Researcher: The target is the methanogenesis regulatory histidine kinase FilI from Methanothrix harundinacea: RDRLLSASAAASYSLLVNYDIDQIIIDVLQLLGEAVEADRAYIFENQTVDGEVLMSQRYEWTKGEVEPQINNPVLQSLPYHPDSSTFYEIISRGRPYVGLVKDLPESERAYLAPQGIVSILIVPIFVEDRLWGFIGFDDCHRERFWSNGEISVLQVAAGSIGGAFIR

The starting nanobody, numbered sequentially along its chain: DVQLVESGGGLVQPGGSLRLSCAASGFTFSRYAVGWFRQAPGKEREFIGAISTSGGRTYYAVSEKGRFTISRDNSKNTLYLQMNSLRPEDTAVYYCAASYYWTDYSDYDYWGQGTLVTVSS

Computed backbone of the complex, before any changes:
């Protein structure tokens, strides 16, 4: 927890003082991903096209030999499907989405299981009261419990990331 | 009509054991992670532990590990809490709750009415 709090503080400071947002976001993902001992950390951005909200993966950090997903075309312009409305409803209310992939509905497992994900944590990112996107963390090896303490610190970090995207 | 109904509370002596049950109806129980919380008079509600949708994984608050065991039977839509070595500080109203996700995050989707456990001579 001290490690995660320190990483969150460093991430927030870096986001305030630097103008190369793309590289800073990747460094932030590494700091946070290492602090929570995740195998992947990533950011998705939402886009509205003809009234439909679509999500696309924009940034990624991976630990060691874990297979990157940044070039996976399935993760670009992906709609929030009506059958998985619980995902959108949860994160659009500012609530984290967390669990074991094997326990999730098939509509969500279809995207997550092929990536090798065992446990997932998603924290929404809001910009000016709109759901801008989300930051996600994967454990590809363990069925792990994501504690409320970890989630709370990552919610603060997501707010800092959202603030950086306003600029 | 979603319901979670706790039962099995009552008066028990220090050192005793008690098994609480939580009967679920009105939703697909096997699709939800379920957990136990308690609230002592004048205190905030406290997380005890939670069990995943399949029952394959459990998580306990550190202070309660070893004395309490959470289990579920999806065929009976029932969640259980076995409490052993009870102490007067375990006196509280015990609540079951259900969430789509296995977590100790406090925003659970459905809550029971609670059952009172009193640990006293």

Modeller: All structures and binding effects here are computed predictions rather than laboratory measurements.

Researcher: How does R57->Y + Y100->R + S106->Y alter the way the binder recognises the target?

Modeller: Predicted recognition improves greatly, making this variant our reference. The starting binder has no reliable placement. Now its Y57, in CDR2, rests against target R142, E143 and R144. In CDR3, Y106 lies against target R95 and P96 and hydrogen-bonds to the P96 backbone, while R100 makes no lasting contact. The tyrosine rings plausibly supply useful packing surface, but no swap can take sole credit.

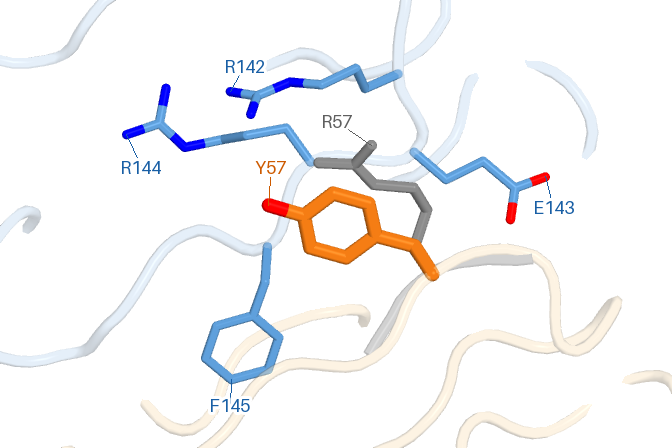
R57->Y beside target R142 to F145 (blue), with the old side chain gray, the new one orange and the old binder overlaid on the new pose. Dashes in these pictures mark polar contacts in a single prediction; some don't hold up in repeat predictions, and the text doesn't count them.

Researcher: What's the verdict on S52->T + Y57->S?

Modeller: Probably unfavourable, with weaker predicted binding, so the reference stays. In CDR2, T52 touches target L100 but lacks serine's hydrogen bond to target E143. Binder S57 bonds to E143 while giving up the ring's broader packing. Hydrogen bonds from binder T53 to target K102 and binder S54 to target E143 also disappear.

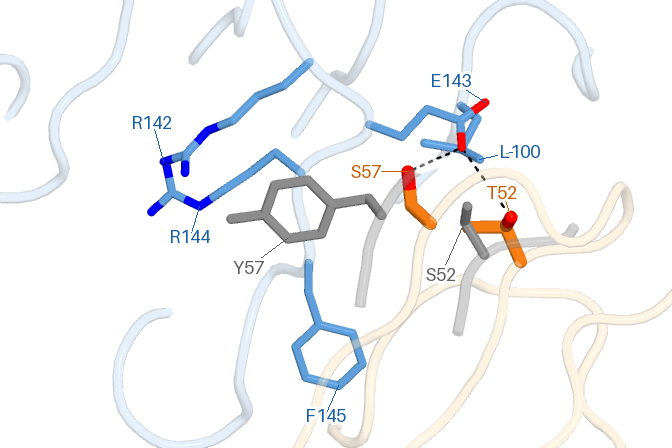
Y57->S and S52->T near target L100 and R142 to F145.

Researcher: Does Y57->S + Y101->H + D109->E sacrifice binding strength?

Modeller: No, predicted strength is roughly preserved, and the reference stays. Binder S57 bonds to target E143, and binder S54 leaves E143 to replace binder T53 on target K102. In CDR3, W102 loses its bond to the target R144 backbone, H101 only grazes target V98, as tyrosine does, and position 109 remains unengaged. Gains and losses may cancel.

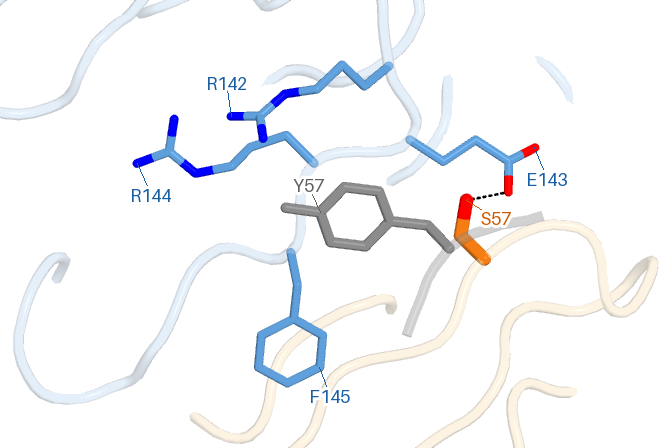
Y57->S beside target R142 to F145.

Researcher: Characterise the effect of Y57->S + R100->K on binding.

Modeller: Neutral: predicted binding is about the same, and neither swap is kept. The same hydrogen bonds rearrange, and neither side chain at binder position 100 holds the target. Serine's bond to target E143 may make up for the lost tyrosine packing.

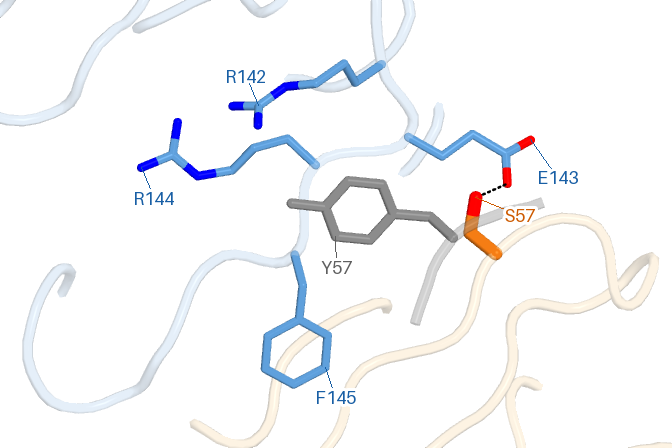
Y57->S with target R142, E143, R144 and F145.

Researcher: How does Y57->S + Y101->L alter recognition?

Modeller: Predicted recognition worsens, so the reference stands. Binder L101 packs against target I90 and V98, more contact than tyrosine makes. But binder S57 touches target E143 without a hydrogen bond, and binder T53 and S54 lose their bonds to target K102 and E143. Extra hydrophobic contact apparently fails to repay the polar losses.

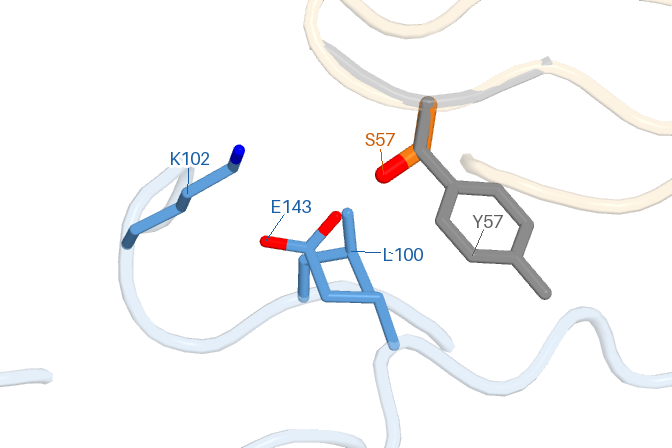
Y57->S near target L100, K102 and E143, with the old binder overlaid on the new pose.

Researcher: What's the verdict on A33->H + Y57->S + V62->D?

Modeller: Favourable: predicted binding improves, and this becomes the reference. In CDR1, H33 hydrogen-bonds to target D103, which alanine's methyl group cannot do. Binder S57 bonds to target E143, and binder Y106 gains a bond to the target V98 backbone, although binder S52 and T53 lose their hydrogen bonds. Framework position 62 stays unengaged. Histidine is a plausible contributor, though it isn't tested alone.

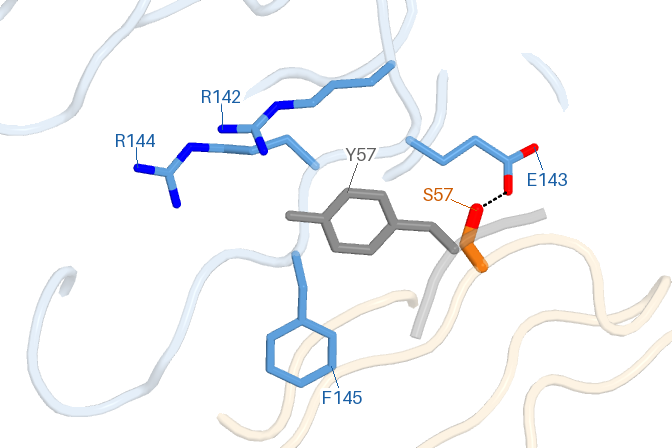
Y57->S next to target R142 to F145.

Researcher: Does H33->A + V34->M + D107->E sacrifice binding strength?

Modeller: Yes, predicted strength drops, and the reference holds. Binder H33's bond to target D103 goes, along with binder Y106's bond to target V98 and binder D104's packing against target S147 and N148. New bonds from binder T53 and S54 to target D103 and K102 seem insufficient. Binder positions 34 and 107 make no steady contact either way.

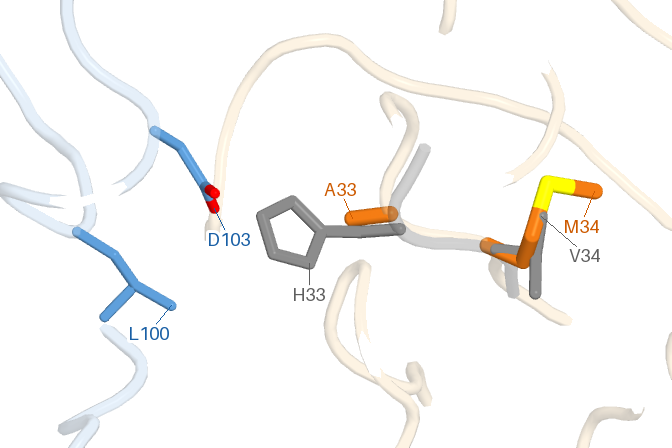
H33->A and V34->M near target L100 and D103.

Researcher: Characterise the effect of just H33->A + V34->M.

Modeller: Unfavourable: predicted binding suffers again, so the decline doesn't require D107->E. The bonds from binder H33 to target D103 and binder Y106 to target V98 vanish once more. Losing histidine is the likelier cause, though methionine could act indirectly. The reference stays.

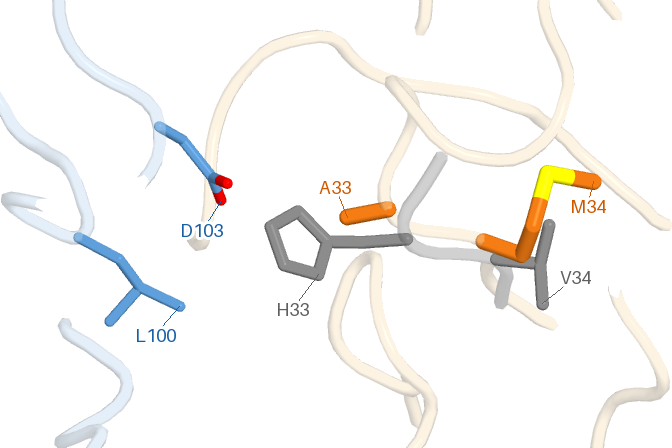
H33->A and V34->M with target L100 and D103.

Researcher: How does V34->M + R100->Y + D107->E alter recognition?

Modeller: Modelled recognition worsens, and nothing is kept. Binder Y100 bonds to the backbone of target D103, a residue arginine only brushes, while binder M34 and E107 stay unengaged. Binder Y106 gains packing against target R95 but again loses its bond to target V98, which may matter more than either gain.

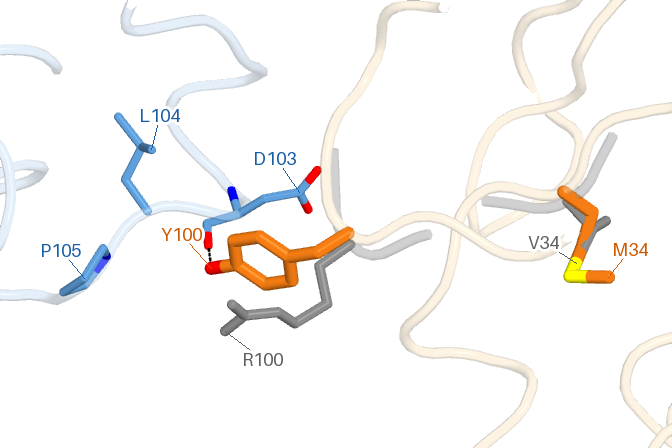
R100->Y and V34->M near target D103, L104 and P105.

Researcher: What's the verdict on R31->D + R100->K?

Modeller: Neutral. Predicted binding is essentially unchanged, and the reference stays. CDR1 position 31 has no steady contact with either charge, and binder K100 skims target D103 as arginine does. Binder Y106 gains packing against target R95 and P96, perhaps offsetting what binder D104 loses at target S147 and N148.

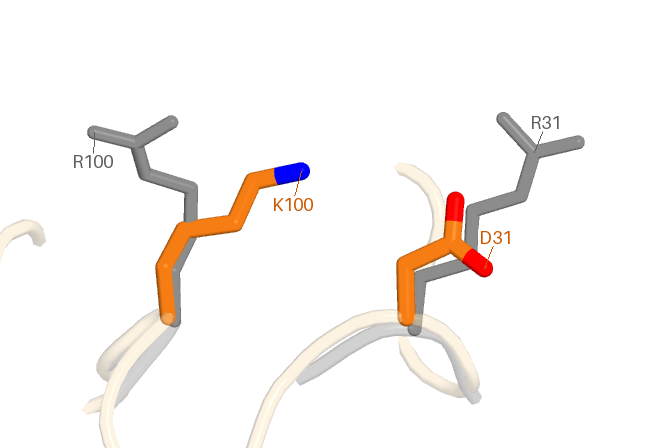
R100->K and R31->D, with no target residue close enough to draw.

Researcher: Does R31->S + T53->D + D107->E sacrifice binding strength?

Modeller: No, predicted strength improves slightly, and all three swaps enter the reference. Where binder T53 hardly reaches target K102, D53 forms a salt bridge with it. The negatively charged target D103 is also close, and repulsion may limit the gain. The other swaps make no lasting contact, so the bridge is the likeliest explanation, though it isn't isolated.

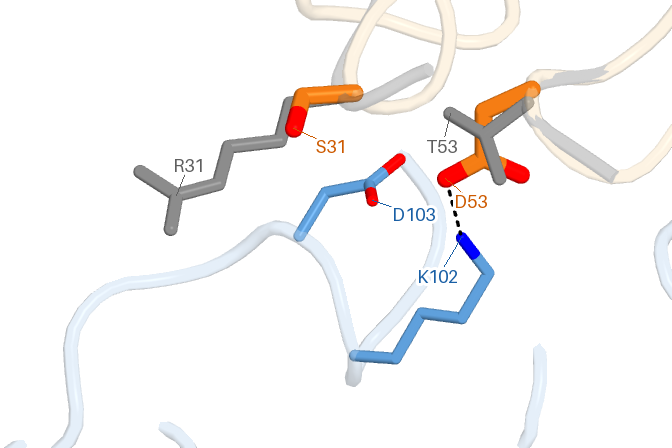
T53->D and R31->S with target K102 and D103.

Researcher: Characterise the effect of S31->R + V34->M + R100->P.

Modeller: Neutral: computed binding is about the same, leaving the reference in place. Binder positions 31 and 34 remain unengaged, and P100, like arginine, only grazes target D103, suggesting that positive charge is dispensable there. Binder A50 gains contact with target F145 without evident benefit.

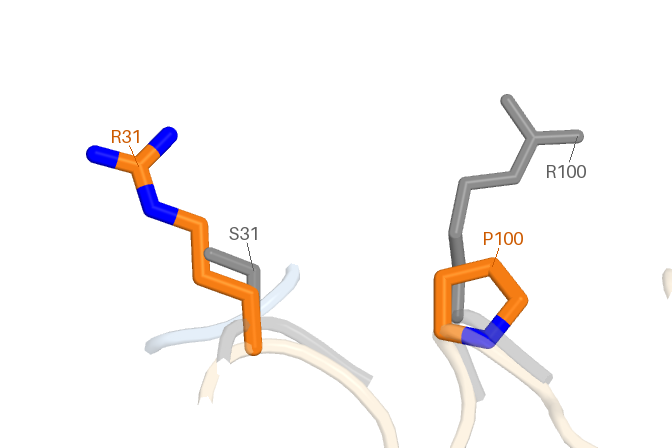
R100->P and S31->R, with no target residue near enough to show.

Researcher: How does V34->M + R100->K alter recognition?

Modeller: Predicted recognition is essentially unchanged, so neither swap is kept. Lysine retains the charge and the marginal contact with target D103, binder M34 stays off the target, and binder A50 again meets target F145. Methionine's apparent harmlessness here points to H33->A and R100->Y in the earlier declines.

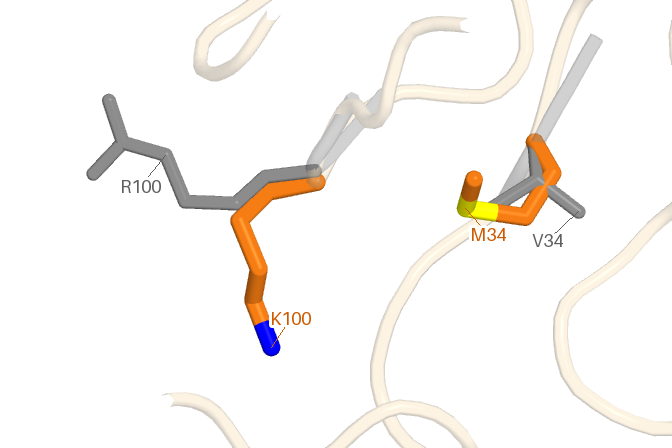
R100->K and V34->M, with no target residue close enough to draw.

Researcher: What's the verdict on S31->R + V34->M + R100->K?

Modeller: Neutral in the prediction, and the reference stays. The contacts match the previous variant's, and binder R31 finds no steady partner. This suggests R31->S contributes little to the reference.

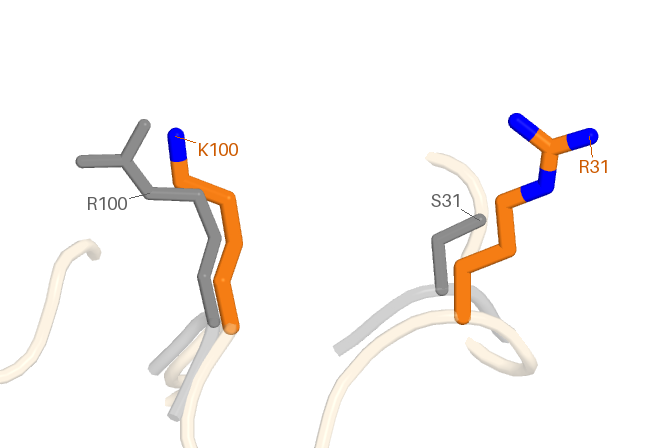
R100->K and S31->R, with no target residue near enough to show.

Researcher: Does V34->M + R100->K + Y106->W sacrifice binding strength?

Modeller: Yes, predicted strength slips slightly, so the reference stands. The first two swaps are neutral together, which implicates tryptophan. Binder Y106 packs against target R95 and V98 and bonds to the P96 and V98 backbones. W106 lies against target R95 and P96 but makes neither bond. Tyrosine's hydroxyl can both donate and accept hydrogen bonds, which probably suits this backbone better.

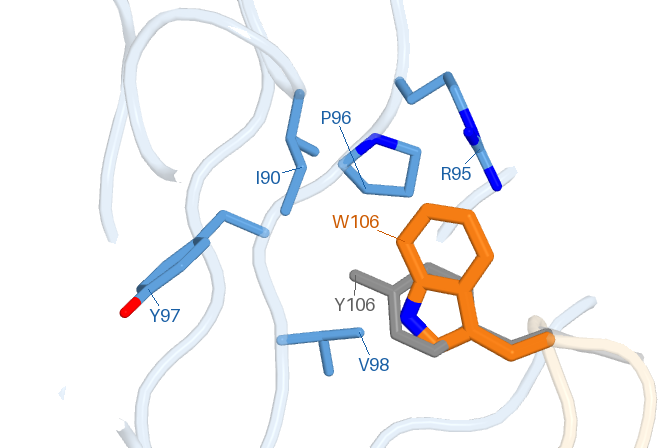
Y106->W beside target I90 and R95 to V98.

Researcher: Which design is best overall?

Modeller: The reference formed by R31->S + T53->D + D107->E, which also carries H33, S57, D62, R100 and Y106. Its interface is confidently modelled, and its predicted binding is far better than the start's: DVQLVESGGGLVQPGGSLRLSCAASGFTFSSYHVGWFRQAPGKEREFIGAISDSGGSTYYADSEKGRFTISRDNSKNTLYLQMNSLRPEDTAVYYCAASRYWTDYYEYDYWGQGTLVTVSS

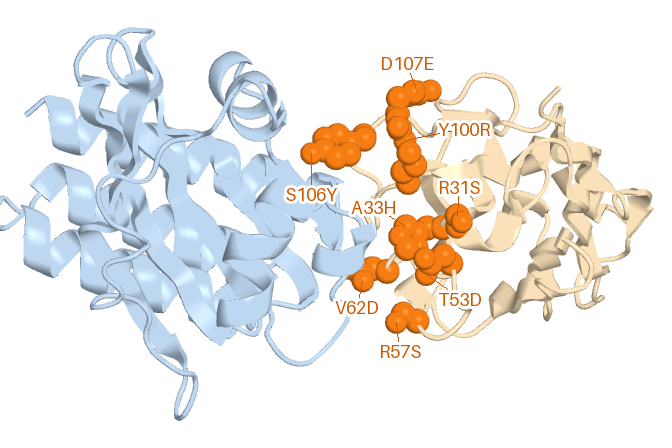
The final complex, with the target pale blue, the binder pale orange and side chains that differ from the start as orange spheres.

Researcher: What does this target want from a binder?

Modeller: The predictions favour a CDR3 that combines packing with hydrogen bonds to the target backbone. Binder W102 covers target L100 and F145, binder T103 meets target V98, and binder D104 lies against target F145, S147 and N148. They bond to the backbones of target E143, W146 and N148, respectively. Binder Y105 contacts target P96, N148, I151 and Q155, while binder F47 and Y59 add aromatic packing against target F145. None of these is varied, so their best side chains remain unknown.

Among the varied binder positions, the predictions favour tyrosine at 106 for the target P96 and V98 backbones, histidine at 33 for target D103 and, modestly, aspartate at 53 for target K102. Position 57 accepts serine or tyrosine, position 31 tolerates either charge, and position 100 takes arginine, lysine or proline. They lean against tryptophan at 106 and, less certainly because other swaps accompany them, alanine at 33, threonine at 52, tyrosine at 100 and leucine at 101. A new contact seems worth little unless it outweighs the hydrogen bonds it displaces.